Side-chain replacements in a minibinder against a GIY-YIG domain-containing protein

The binder covers a largely hydrophobic surface of its target, a GIY-YIG domain-containing protein. Beta strands form the middle of this surface, flanked by a helix and by a loop near the C terminus. The binder is a 91-residue miniprotein that meets it mainly through its own strands. All structures and effects on binding described here are computed predictions, not laboratory measurements.

Target sequence: MTETKQNYAYILQCADGTLYAGWTVNMRQRLRAHNAGTASKYTRARLPVALVYCQRFETKQQAMRRECEIKKMTRAEKLALIRRFAVQ

Starting binder sequence: QPAKYFIALNKSPEQKEAMGGKSDYTIMLEQSSPEKLRKKALKLKRRLEEALPDKEMMFFLSENGLIITIKGASDEEIEKVKKIVEEIASQ

A model of the two together, with the target as the first chain:
């Protein structure tokens, strides 16, 4: 009944090491679709993919705008965005 | 407040078989409270590293979510992970 309605901008690391940016309202479904080969021609050719960055937004428009921003980034900028969690 | 999470297999069943029944996994955990999320992230990191000391894991923490990547986990190892994640998420 009540499903989590979350808006995400995300980055996947593909099998060839390249990075793919997207947005979605259902991160689990989107990740499964990519790995099933039914989400994107780009990632279908480069399976499997791993989720390496995810940013949540209150609105769909915010997530879409963030996706556009990420797509304009260089590889180095995308890697800087992908931070490892250092827990102390 | 329980955290919501999912665990997703990053490889096809064929790729999993070719790797001796091992696969890469993604865990995404969300918590509405950033403070509770940080506490759960700390517990998860400690518990998972203790349970699977020889596995390569990466942790990415944002204000409202934690992504964990585990490389090369067997079915038995991921079942252990699922139990730990469920326990901590429910706190």
């Amino acid at each position: 009944m009540t499903e989590t309605k979350q808006n995400y901008a995300y980055i996947l690391q593909c099998a060839d090491g390249t990075l793919y940016a997207g947005w979605t309202v259902n991160m689990r479904q989107r990740l499964r679709a990519h790995n099933a080969g039914t989400a994107s021609k780009y990632t279908r050719a480069r399976l499997p993919v791993a989720l390496v960055y995810c940013q949540r937004f209150e609105t769909k428009q915010q997530a879409m705008r963030r996706e556009c921003e990420i797509k304009k980034m260089t590889r180095a900028e995308k890697l800087a965005l992908i931070r490892r969690f250092a827990v102390q | 407040q329980p955290a919501k999470y999912f665990i997703a297999l990053n490889k096809s069943p064929e790729q999993k078989e070719a790797m001796g029944g091992k696969s890469d996994y993604t865990i995404m955990l969300e918590q509405s409270s950033p403070e509770k999320l940080r506490k759960k992230a700390l517990k998860l990191k400690r518990r998972l590293e203790e349970a699977l000391p020889d596995k390569e894991m990466m942790f990415f923490l944002s204000e409202n979510g934690l992504i964990i990547t585990i490389k090369g986990a067997s079915d038995e190892e991921i079942e252990k992970v699922k139990k730990i994640v469920e326990e901590i998420a429910s706190q």

Each mutant is made from the best design so far and compared with it.

1. The sequence containing I7D is predicted to bind the target about as tightly as the starting design. In the binder's first strand, I7 only grazes target R28, whereas aspartate forms a salt bridge with that arginine and a hydrogen bond to it through the backbone. The cost of taking water away from the two charges may cancel the benefit of pairing them. The replacement is not kept.

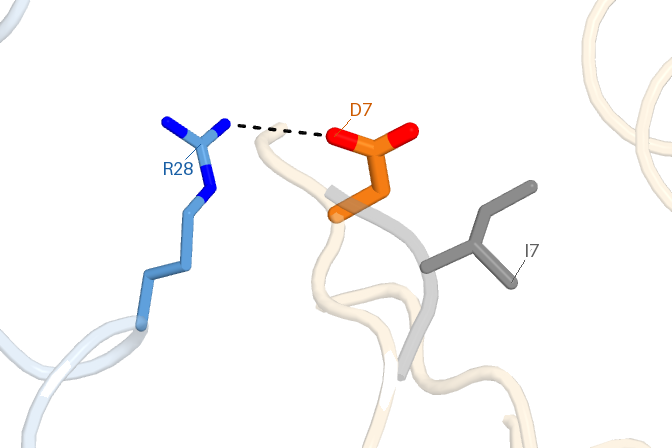
Close-up of I7D beside target R28, with the old side chain in gray, the new one in orange and the target in blue. Throughout, dashed lines are the polar contacts of just the one model drawn; the text counts only contacts that most of the models share.

2. Our model suggests that T69N greatly enhances recognition of the target. Threonine in the fourth strand makes only marginal contact with target L51, but asparagine hydrogen-bonds to that residue's backbone, probably because its amide reaches farther. Elsewhere, binder N10 gains a hydrogen bond to target N35, binder F60 meets target R84, and the backbones of binder L61 and target R83 pair up. T69N is carried forward.

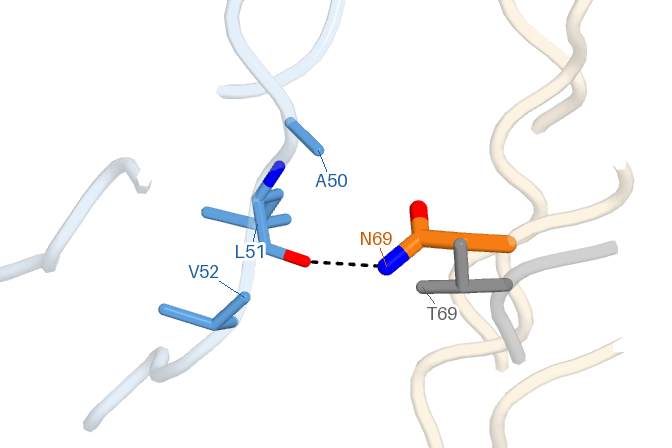
T69N with target A50, L51 and V52.

3. The I67Y mutant is expected to bind far less avidly than the best design so far. Binder I67, also in the fourth strand, rests against target strand residues L51, V52 and Y53. With tyrosine there, the binder cannot be placed reliably on the target. The large ring may not fit the space that isoleucine fills, and I67 stays.

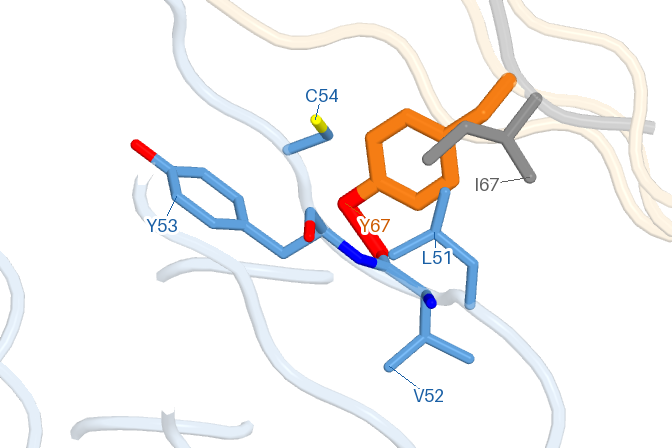
I67Y with target L51, V52, Y53 and C54.

4. The F6Y replacement severely compromises predicted affinity. F6, in the first strand, lies against M27 and R28 of the target helix, and tyrosine keeps only the R28 contact. Binder M28 also trades target Y8 and C54 for L51, and binder N10 loses its bond to target N35. The added hydroxyl may be poorly accommodated near the target's nonpolar methionine, shifting the binder. F6 is retained.

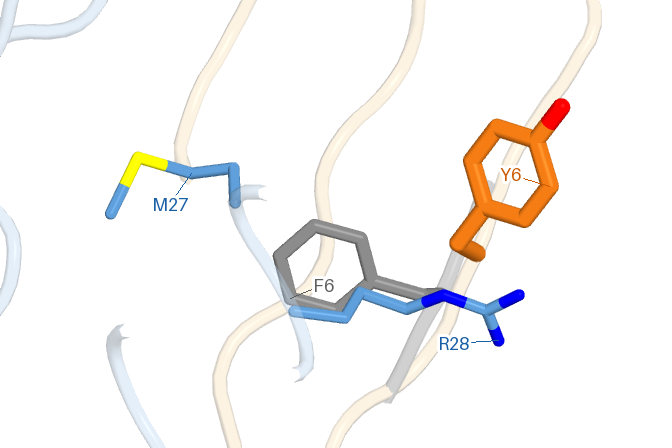
F6Y with target M27 and R28.

5. With A8F, the binder is modelled to bind less readily. The small first-strand alanine just brushes target L31 and R32, while phenylalanine presses against M27, R28 and L31. However, binder F6 loses its hold on target M27 and R28, and the bond from binder N10 to target N35 disappears. The new ring seems to compete with F6 for the same patch, and the replacement is dropped.

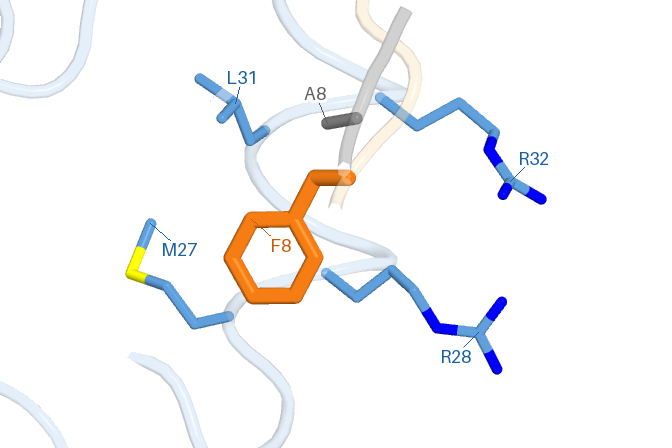
A8F with target M27, R28, L31 and R32.

6. The sequence containing L42R binds with about the same computed tightness. Leucine in the binder's second helix contacts F85 and V87 of the target's C-terminal loop, whereas arginine only skims F85. Losing this hydrophobic contact has little effect, which suggests that position 42 contributes little to the interface. The design keeps leucine.

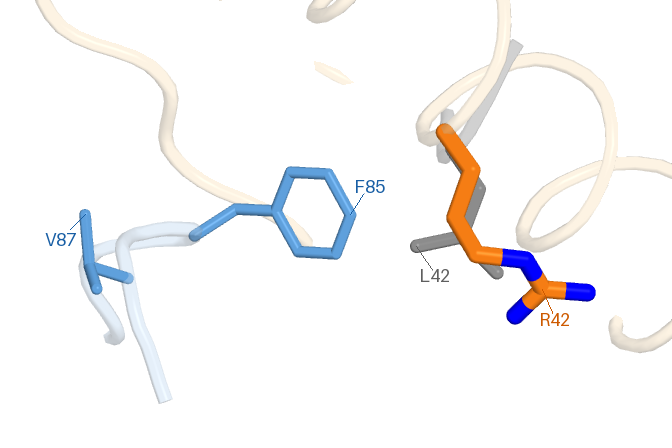
L42R with target F85 and V87.

7. Our model suggests that F6P hinders recognition of the target. Where phenylalanine covers target M27 and R28, proline hardly reaches R28. Farther away, binder L42 and M58 lose contact with target F85 and R84, respectively. Both proline and tyrosine give up target M27, so that contact probably matters, though the contacts do not explain why tyrosine fares worse. F6 again stays.

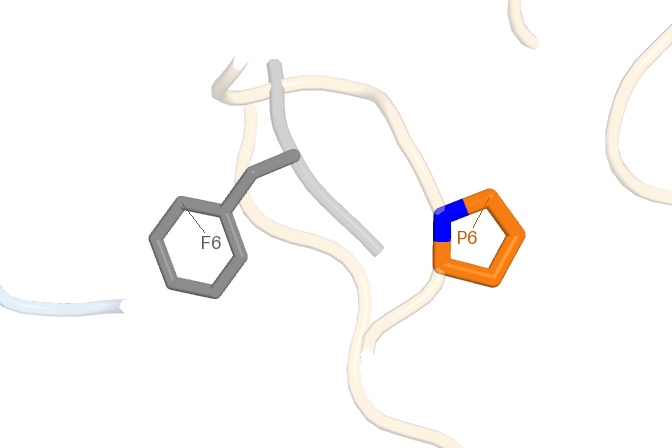
F6P, with the old binder laid onto the new pose and no target residue close enough to be drawn.

8. The E30L mutant is predicted to bind much less avidly than the best design so far. From the second strand, E30 both lies against target Y8 and hydrogen-bonds to it. Leucine preserves the packing but cannot make the bond, and binder M28 loses touch with target M27. This tyrosine appears to need a polar partner as well as nonpolar cover, and E30 is retained.

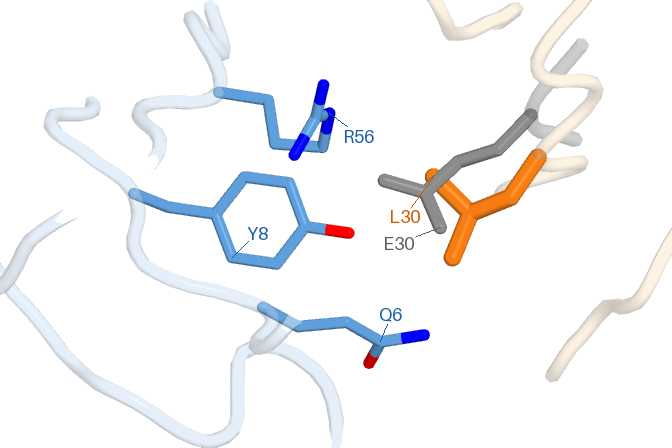
E30L with target Q6, Y8 and R56.

9. The I67M replacement sharply lowers modelled affinity. Isoleucine's contacts with target L51, V52 and Y53 give way to a complex too uncertain to interpret. Methionine is hydrophobic too, but it is longer, unbranched and more flexible, so shape probably counts here as well as nonpolar character. The replacement is set aside.

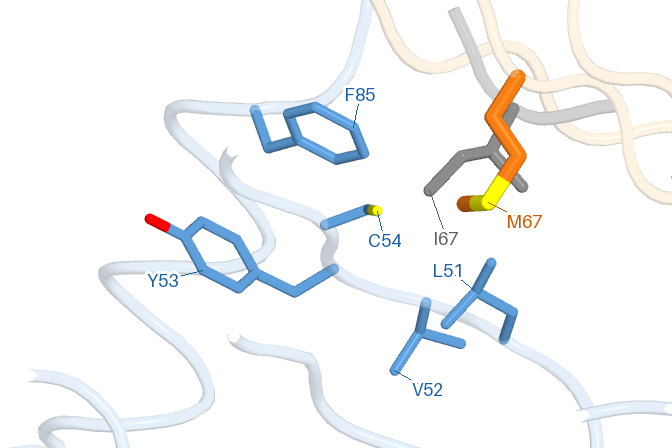
I67M with target L51, V52, Y53, C54 and F85.

10. With M28D, the binder is expected to bind far less readily. M28 projects from the second strand into a cluster formed by target Y8, M27 and C54. The aspartate mutant yields no dependable binding arrangement. A likely reason is that a short, charged side chain cannot fill this nonpolar site and is costly to bury. Methionine stays.

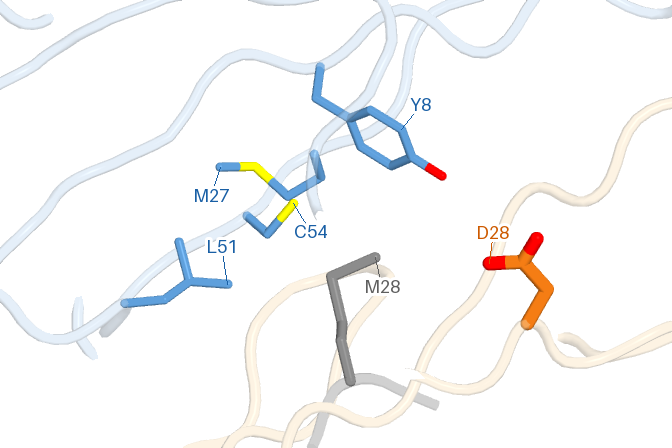
M28D laid onto the earlier design's pose, with target Y8, M27, L51 and C54.

11. The sequence containing F60L is predicted to bind the target more tightly. At this third-strand position, leucine touches the same target residues as phenylalanine: V52, I82 and R84. Binder M28 gains contact with target L51, while binder S62 loses a hydrogen bond to the backbone of target C54. The contacts alone do not explain the gain, although the smaller side chain may settle more easily between the target's strand and loop. F60L is carried forward with T69N.

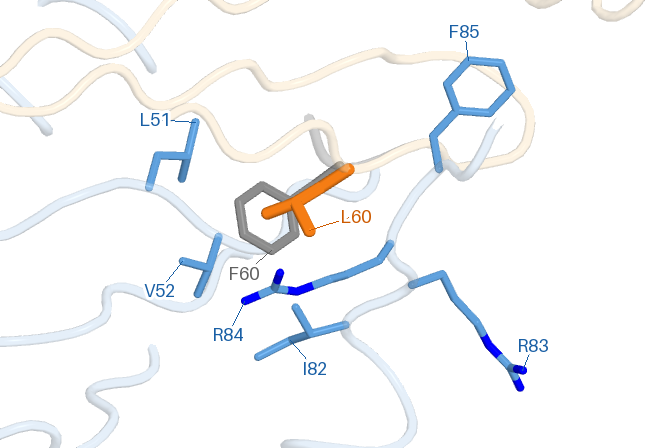
F60L with target L51, V52, I82, R83, R84 and F85.

12. Our model suggests that N10I strongly hinders recognition of the target. N10 sits in a binder loop and hydrogen-bonds to both target N35 and the backbone of target V49. An isoleucine side chain can make neither bond, and the mutant's position on the target becomes uncertain. The asparagine probably anchors this edge of the interface, and it remains in place.

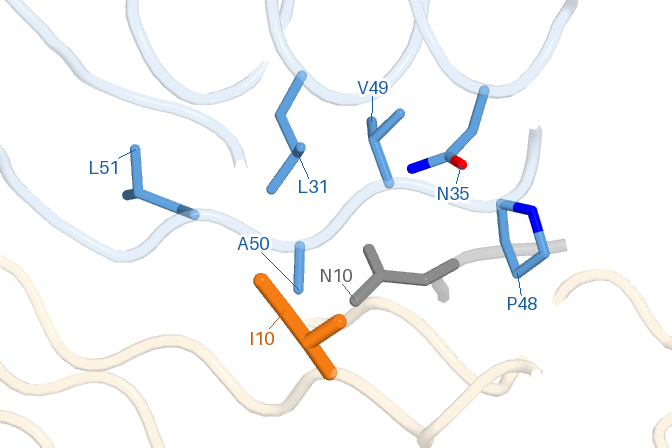
N10I laid onto the earlier design's pose, with target L31, N35, P48, V49, A50 and L51.

13. The I67V mutant is expected to bind far less avidly than the best design so far. Valine keeps isoleucine's branching but is one carbon smaller, and of target L51, V52 and Y53 it retains only L51. Contacts shift elsewhere too: binder F59 and L60 gain target V87 and A86, respectively, while binder A8, M28 and A41 each lose some packing. Taken with tyrosine and methionine, this points to a site closely matched to isoleucine, which is kept.

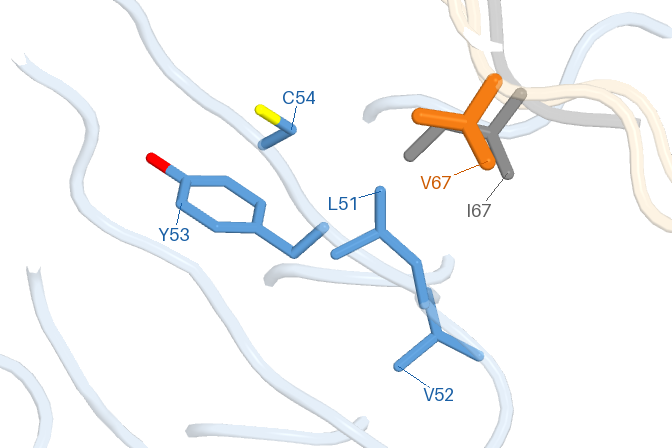
I67V with target L51, V52, Y53 and C54.

14. The N69M replacement greatly compromises computed affinity. Methionine exchanges the hydrogen bond to the backbone of target L51 for nonpolar contact with target A50. Binder N10 also loses its bond to target N35, and binder M28 parts from target M27 and L51. Threonine and methionine both lack the backbone bond and both fare far worse than asparagine, which suggests that the bond helps seat the binder. N69 stays.

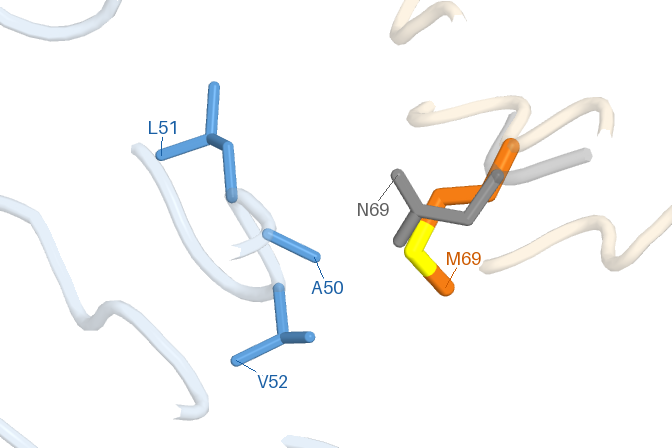
N69M with target A50, L51 and V52.

15. With G65I, the binder is predicted to bind more readily. Glycine at this fourth-strand position has no side chain and no consistent contact with the target. Isoleucine reaches target Y8, C54 and Q55 while the other contacts hold. It probably fills vacant space, and its branched shape also suits a beta strand. G65I is carried forward with T69N+F60L.

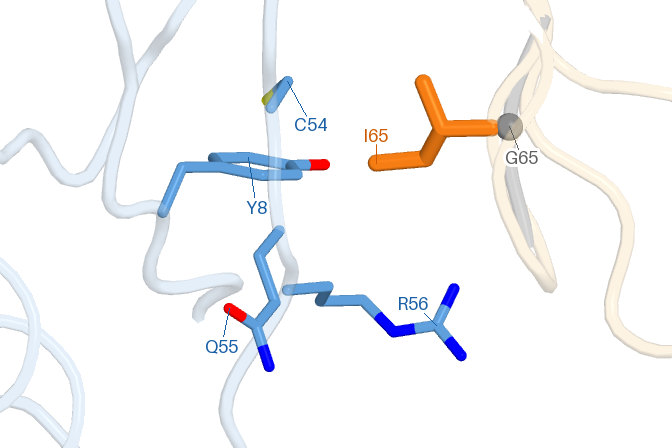
G65I with target Y8, C54, Q55 and R56.

16. The sequence containing S62N binds with essentially unchanged predicted tightness. Serine in the third strand scarcely meets target C54, whereas asparagine hydrogen-bonds to its backbone and leans on target F85. Other contacts appear, including a backbone bond between binder F59 and target V87, but binder A41 and K45 lose target F85, and binder M28 loses target L51. Gains and losses may balance, and the replacement is not kept.

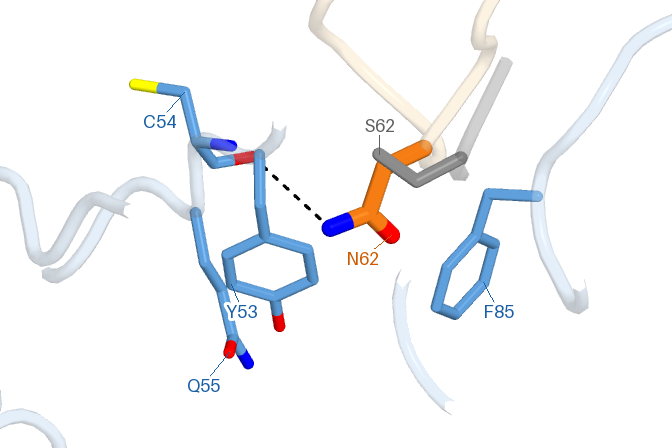
S62N with target Y53, C54, Q55 and F85.

The best design overall is T69N+F60L+G65I, which is predicted to bind far better than the starting design and has a confidently modelled interface.

Final binder sequence: QPAKYFIALNKSPEQKEAMGGKSDYTIMLEQSSPEKLRKKALKLKRRLEEALPDKEMMFLLSENILIINIKGASDEEIEKVKKIVEEIASQ

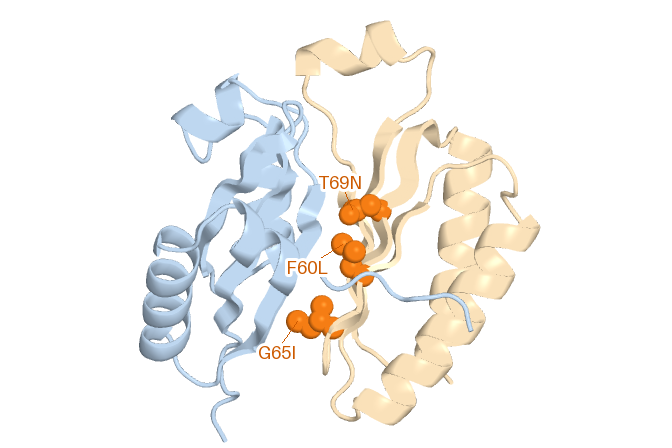
The whole final complex, with the target in pale blue, the binder in pale orange and the side chains that differ from the start as orange spheres.

Against this target, the predictions favor a closely fitted hydrophobic center. On the binder, that means isoleucine at 67 against target L51, V52 and Y53, methionine at 28 against target Y8, M27, L51 and C54, and isoleucine at 65 over target Y8, C54 and Q55. Phenylalanine at 6 covers M27 and R28 of the target helix, and leucine is preferred to phenylalanine at 60, beside target V52, I82 and R84. Binder F59 and L61 pair with the backbone of the target's C-terminal loop, although no mutant tests them.

Around this center, the predictions favor specific polar partners: asparagine at 69 for the backbone of target L51, asparagine at 10 for target N35, and glutamate at 30 for target Y8 and, in the final design, R56. They disfavor making these positions hydrophobic, placing aspartate at 28, changing the size or shape of the side chain at 67, putting tyrosine or proline at 6, or crowding binder F6 with a ring at 8. Extra polar contacts at 7 and 62 bring no clear predicted benefit, and position 42 tolerates arginine. Added bulk looks most useful where it reaches uncovered target surface and leaves existing contacts intact.